User: The target is the arginine repressor from Lachnospiraceae.

Target sequence: MTEVLQEGKNQHFKQASDFMSYFESLYPASESLTKQVQRAVKAMDLPKDAQGYFIINKTTEQIRQDDDIKHALSLSNASTTILTDATPVFLSLEPALCPYVKQLLLTSITFQDKILTITESSNGLLIYSSQPEQLEKLLQSFLVV

Starting binder: NSEAEEAFKEFLKKQHEAYQKFKKKIEELEENGGDEDEIEEALEKYIYNMLKELIKFLRKHNQ

Predicted starting complex, target first:
């Protein structure tokens, strides 16, 4: 029990007999106690994870929400990272042009080594860079007619 | 871990107190002519509630 609390992991209960250590800490061991615990675990109908462990540290609603998120992320082979040294440079432009200009910048040989990622905002682009001053200067050179 | 151990000890103490109260209720049922089916049903409900309380405790302390 203490290990479950310390580790915060759900991987301790795979079958009804795994709950017996808790009940035996309170009651004398018996065949009747074992049968009653087995019936109680079955009646509770706890969901199991993919490895067959009972899910005891989450509510049914949490499990449903987590599964929906997992499913959505799996559809796109999503990945995550922490961006470091990423400074936004804002390029103001017509909202209707943002998707087009974003694509031009992301495929640009001139800009490719200065752009980490681009986010569309309501009135322009947030262009994240590890070289924000150089990026801004370069963008300014394209604004001169 | 010391905080988790203390919380678990307090939980077990409360469950042991609940067991003592349940045991007294079973003794009263037997004295008042309760049959074996009534006693078994009471035990079944009690064990189910004990498991439910364990799961509730683990949810609270694994967040």

Every structure and effect here comes from comparing computed models, not from measurement.

The first trial changes the binder by A4L, I47M and I55R. What happens?

Reply: Computed binding goes down, and the variant has no reliable pose. In the starting binder, Ile47 rests on the target's Phe23, Tyr27, Gln36 and Val37, and Ile55 on its Met44, Leu46 and Ile56. Arginine brings charge to that greasy second patch, a plausible cost, though the changes are not tested separately.

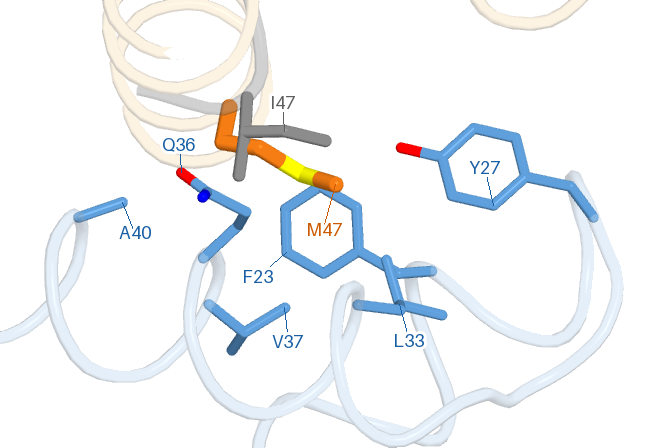
I47M near the target's Phe23, Tyr27, Gln36 and Val37, with the old side chain gray, the new one orange and target residues blue. Throughout, dashed lines are the polar contacts of just the one model drawn; the text follows the consensus of the predictions, so the two can differ.

User: What about E5D, I55A and R59V?

Reply: These are predicted to diminish binding, with placement uncertain. Alanine shortens the binder's hydrophobic Ile55, while valine cannot supply the side-chain hydrogen bonds that Arg59 offers the target's backbone at Ile56 and Lys58. Either could matter. The starting design remains the current lead.

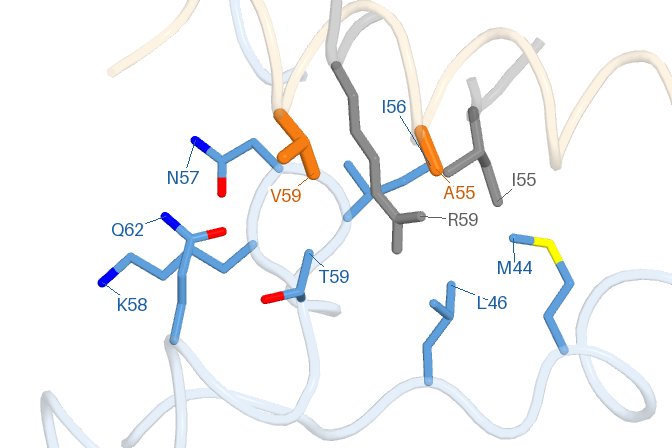
R59V and I55A beside the target's Met44, Leu46, Ile56 and Lys58.

User: And A4M, E44Q and L51K?

Reply: Computed binding drops sharply, leaving no dependable pose. The binder's Leu51 sits in a hydrophobic pocket formed by the target's Phe19, Phe23, Ala40, Val41 and Met44, where burying lysine is probably costly. E44Q also removes the charge behind a salt bridge to the target's Arg39.

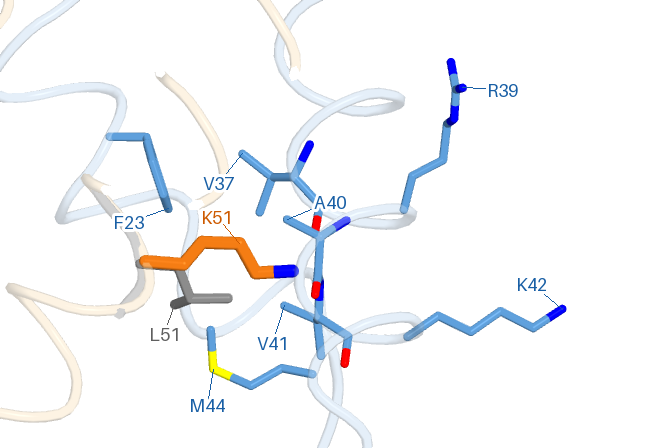
L51K overlaid on the earlier design's pose, near the target's Phe23, Ala40, Val41 and Met44.

User: How do F8Y, L43F and F57Q fare?

Reply: Computed binding holds about level, so the current lead stays. The binder's Leu43 touches the target's Gln36, and Phe43 extends to Tyr27, Ser32 and Leu33 as well. However, binder positions 8 and 57 both lose the target's Leu5, and the binder's Tyr46 loses its hydrogen bond to Tyr27. Gains and losses may cancel.

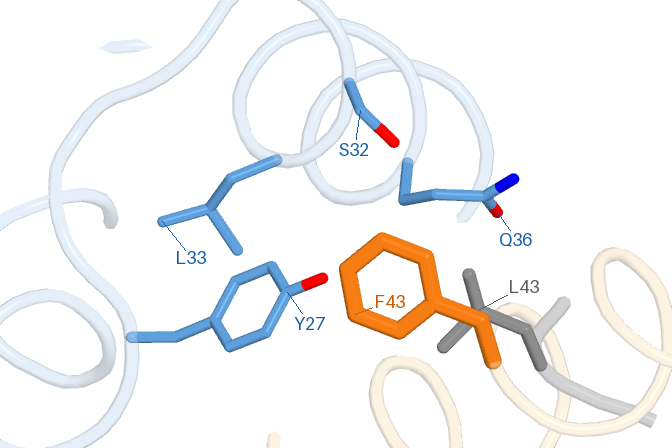
L43F among the target's Tyr27, Ser32, Leu33 and Gln36.

User: What if L43F comes with N62S?

Reply: This pair is predicted to boost binding and becomes the current lead. The binder's Phe43, on its second helix, spreads across the target's Tyr27, Ser32 and Gln36. Ser62, in the tail, only grazes the target's Gly8, which asparagine rested against. The broader ring seems the likelier contributor, but neither change is isolated.

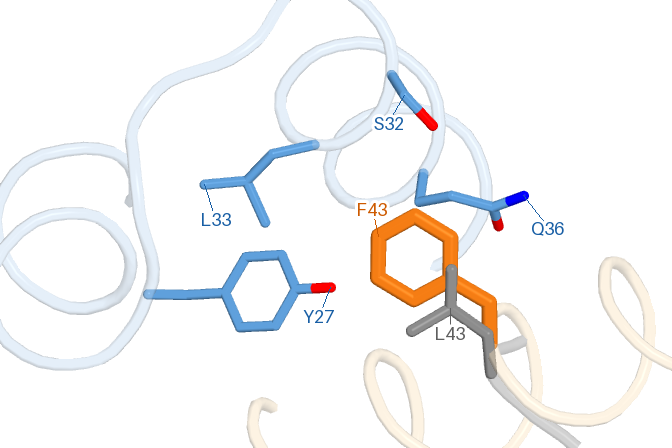
L43F with the target's Tyr27, Ser32, Leu33 and Gln36.

User: What do H16Q and M50F do?

Reply: Computed binding goes down, so both are set aside. The binder's Phe50 keeps methionine's contacts with the target's Phe23 and Leu26, but packing replaces a backbone hydrogen bond to Tyr22. On the binder's first helix, Gln16 has no steady partner, Phe11 leaves the target's Tyr22, and Gln15 leaves Leu26. That loosening may explain the decline.

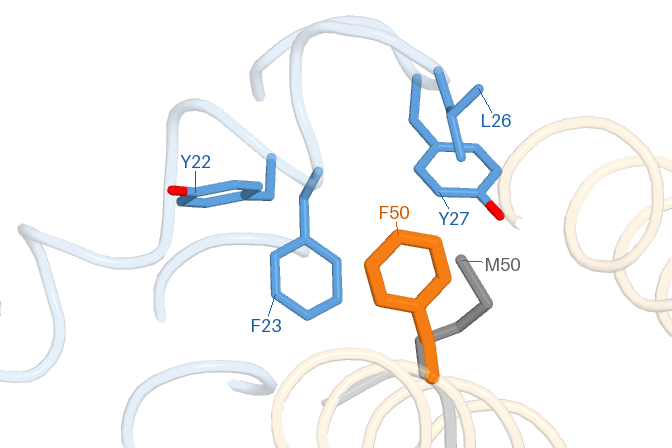
M50F beside the target's Tyr22, Phe23 and Leu26.

User: How about F8M, Q15G and I47N?

Reply: They are predicted to diminish binding greatly, and no trustworthy pose emerges. Asparagine puts a polar amide where the binder's Ile47 meets the target's Phe23 and Val37. Glycine may destabilize the first helix, and methionine replaces the ring lying on the target's Met1 and Leu5.

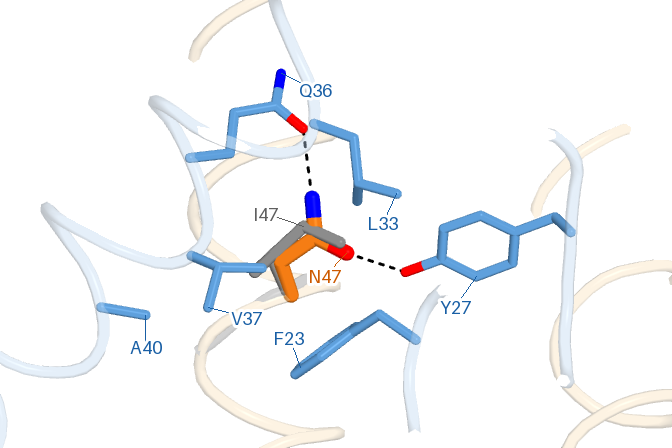
I47N near the target's Phe23, Gln36 and Val37.

User: And E40Y, Y48F and L51N?

Reply: Computed binding falls steeply, with the pose unresolved. Like lysine, asparagine at binder position 51 probably suits the hydrophobic pocket poorly. The binder also gives up Glu40's charge, paired with the target's Arg39, and the hydroxyl of Tyr48, whose ring lies over the target's Ala40, Ala43 and Met44.

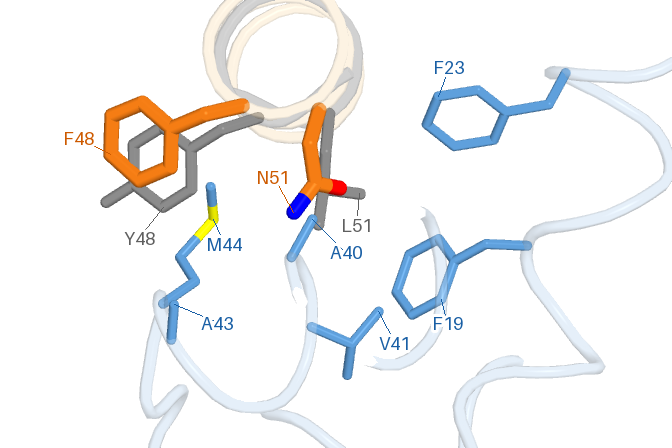
L51N and Y48F overlaid on the earlier design's pose, near the target's Phe19, Phe23, Ala40 and Met44.

User: What comes of Y46W, I47A and K52R?

Reply: Computed binding goes up, and all three enter the current lead. The binder's Tyr46 rests on the target's Tyr27, whereas tryptophan also reaches Phe23 and Leu33. Ala47 keeps Gln36 but releases Phe23 and Val37, so the larger ring may compensate for its smaller neighbor. Arg52, like lysine, merely brushes the target's Met44.

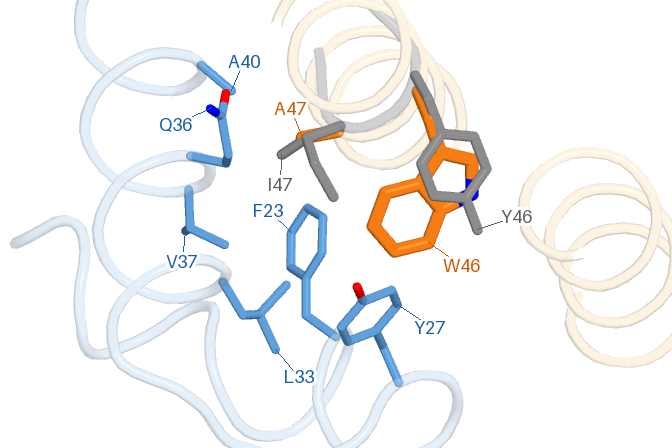
I47A and Y46W beside the target's Phe23, Tyr27, Leu33 and Gln36.

User: What about F11M and S62Q?

Reply: Predicted binding is essentially unchanged, and neither is kept. The binder's Met11 meets the target's Tyr22 as phenylalanine does. Gln62 hydrogen-bonds to the target's backbone at Val4 and Lys9, while the binder's Leu58 loses Val4. Such exposed bonds may add little because water competes for them.

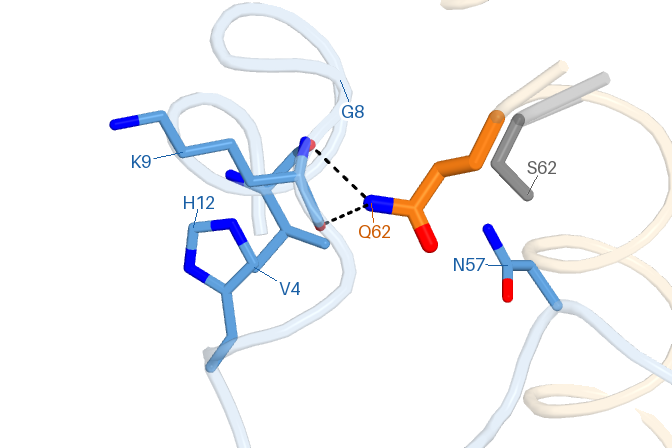
S62Q near the target's Val4, Lys9 and Asn57.

User: And F22D, L51Y and S62W?

Reply: Computed binding stays about the same, so the current lead stands. The binder's Tyr51 touches the same pocket residues as leucine, suggesting room for a ring. Trp62 spreads over the target's Val4, Gly8 to Asn10, Phe13 and Ile56. Perhaps offsetting that, Asp22 loses phenylalanine's contact with the target's Tyr27, and the binder's Leu58 loses Met1 and Val4.

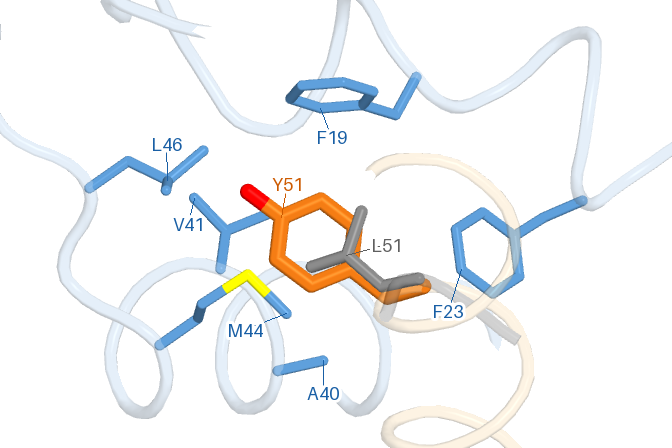
L51Y among the target's Phe19, Phe23, Ala40, Val41 and Met44.

User: What happens with F11I and F43M?

Reply: A large fall in computed binding follows, without a credible pose. Both changes remove binder rings: Phe11 from the target's Tyr22, and Phe43 from its Tyr27, Ser32, Leu33 and Gln36. The replacements are hydrophobic too, so shape probably matters here.

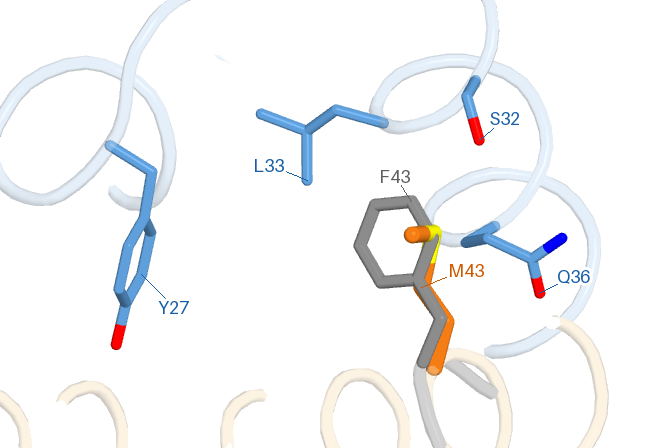
F43M near the target's Tyr27, Ser32, Leu33 and Gln36.

User: How do H16R, Y19F and L54A fare?

Reply: The set is predicted to diminish binding severely, and the binder cannot be placed reliably. Its Leu54 covers the target's Met1, Phe19 and Tyr22, so alanine may leave a cavity. Effects from Arg16 or Phe19, at binder positions facing the target's Leu26, cannot be excluded.

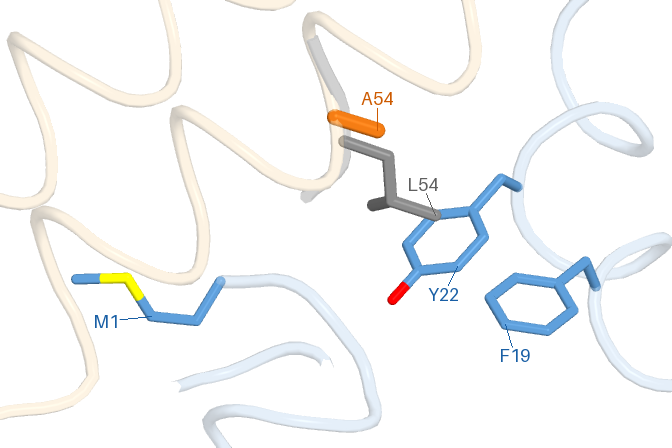
L54A near the target's Met1, Phe19 and Tyr22.

User: And H16V, L51K and L54A?

Reply: Again computed binding plunges, with no settled pose. Charging binder position 51 while trimming position 54 probably undermines adjoining hydrophobic contacts, both involving the target's Phe19. His16 only skims the target's Leu26, and valine's effect there is unclear.

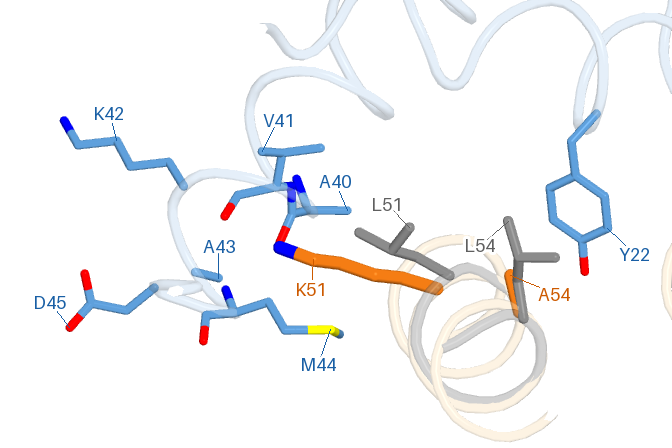
L51K and L54A overlaid on the earlier design's pose, near the target's Tyr22, Ala40, Val41 and Met44.

User: What about F8I, Y48G and F57L?

Reply: Computed binding goes far down, and the pose is uncertain. The binder's Phe8 and Phe57 both lie against the target's Leu5, which smaller side chains may cover less well. Glycine removes the Tyr48 ring from the target's Ala43 and Met44 and could weaken the second helix.

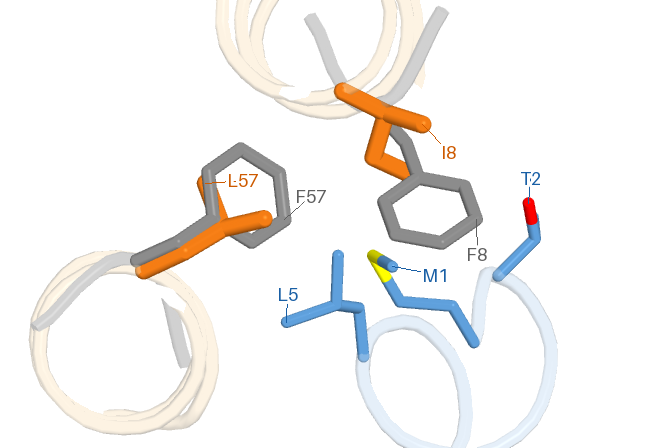
F8I and F57L near the target's Met1, Thr2 and Leu5.

User: What do F43I, L51F and R59Q do?

Reply: Together they are predicted to diminish binding markedly. The binder's Ile43 retains only the target's Gln36, losing Tyr27, Ser32 and Leu33, and Trp46 comes off Phe23. Phe51 keeps its pocket contacts and adds the target's Leu46, while Gln59 hydrogen-bonds to the backbone at Ile56 and Lys58. Losing the ring at 43 is the clearest suspect, though Phe51 might also shift the helix.

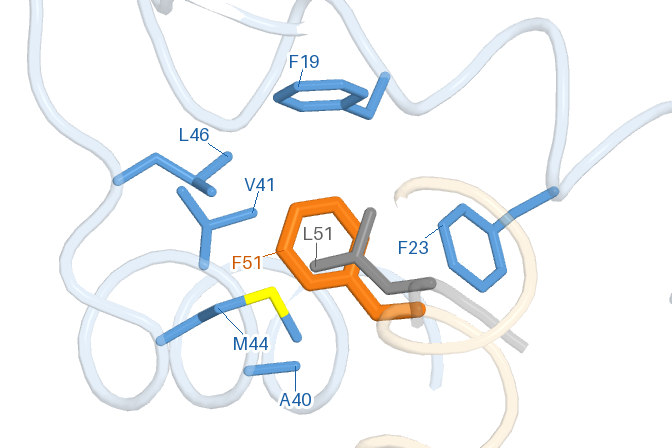
L51F among the target's Phe19, Phe23, Met44 and Leu46.

User: And A4L, H16Q and R59Q?

Reply: Computed binding rises, making this the current lead. The binder's Leu4 and Gln16 settle against the target's Leu5 and Leu26, respectively, which alanine and histidine hardly reach. Gln59 bonds to the target's Ile56 backbone through its own backbone and adds a hydrogen bond at Lys58. Each change appeared earlier in a losing set, so accompanying changes evidently matter.

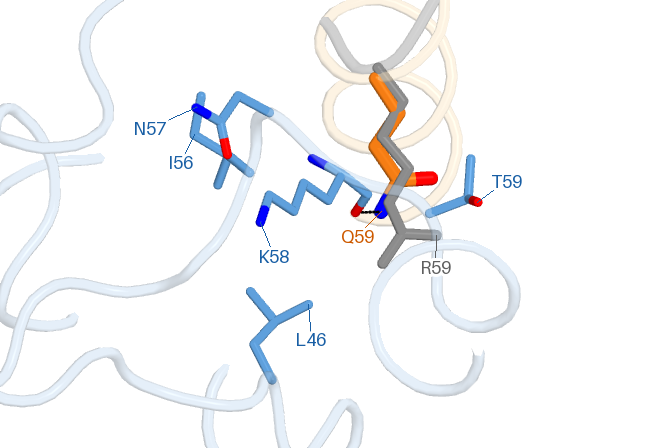
R59Q beside the target's Ile56, Asn57 and Lys58.

User: What about L12M, K23M and M50F?

Reply: They are predicted to boost binding, and all are kept. The binder's Met12 gains the target's Leu26, where leucine had no steady contact, and Met23 just brushes Tyr27. Phe50 lies on the target's Tyr22, Phe23 and Leu26 as methionine does, without the backbone hydrogen bond. The binder's Trp46 also gains Leu26, although Phe11 loses Tyr22. Since M50F accompanied a decline earlier, fuller enclosure of Leu26 by its neighbors may be the difference.

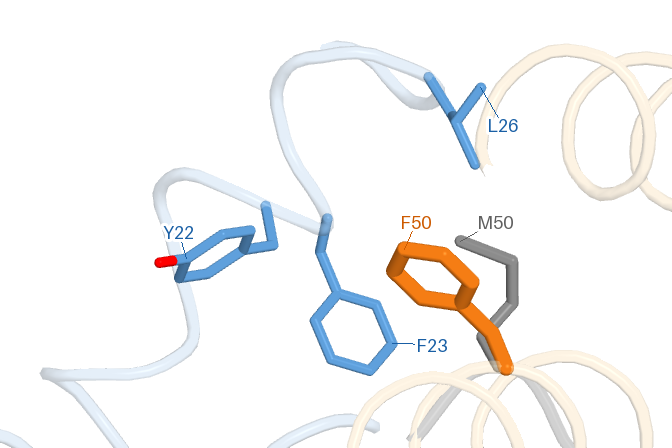
M50F against the target's Tyr22, Phe23 and Leu26.

User: Which design is best overall, and what does this target want?

Reply: That last variant is best, with a confidently modelled interface and computed binding far above the start.

Final binder: NSELEEAFKEFMKKQQEAYQKFMKKIEELEENGGDEDEIEEAFEKWAYNFLRELIKFLQKHSQ

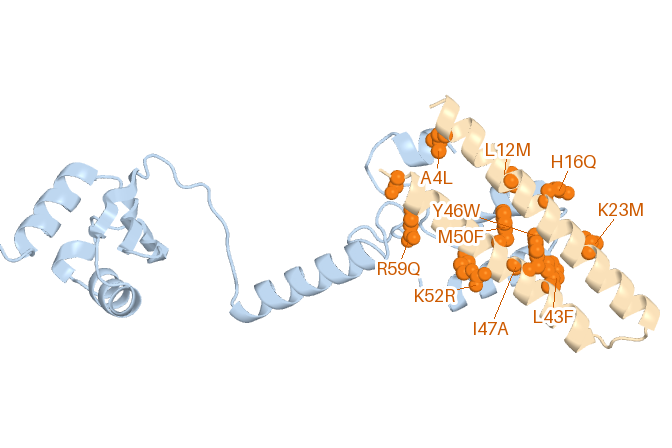
The final complex, with the target pale blue, the binder pale orange and side chains differing from the start as orange spheres.

The predictions favor a broad hydrophobic face centered on the binder's second helix, though every trial combines changes, so individual roles are inferred. Phe43, Trp46 and Phe50 lay rings over the target's Phe23, Leu26, Tyr27 and Leu33, with a small Ala47 alongside. Leu51 fills the pocket between the target's Phe19, Phe23 and Met44, where tyrosine also seems tolerated. Tyr48, Leu54, Ile55 and Leu58 extend that face with bulky side chains.

On the binder's first helix, the models favor Leu4 and Phe8 against the target's N-terminus, and Met12, Gln16 and Tyr19 around its Leu26. Polar contacts belong at the edges: the binder's acidic Glu40 and Glu44 by the target's Arg39, and Gln59 by the backbone at Lys58.

The predictions disfavor sets that put lysine or asparagine at binder position 51, arginine or alanine at 55, alanine at 54, or glycine in the helices, or that remove the ring at 43. Extra contacts at position 62 bring no net computed gain in the combinations tried.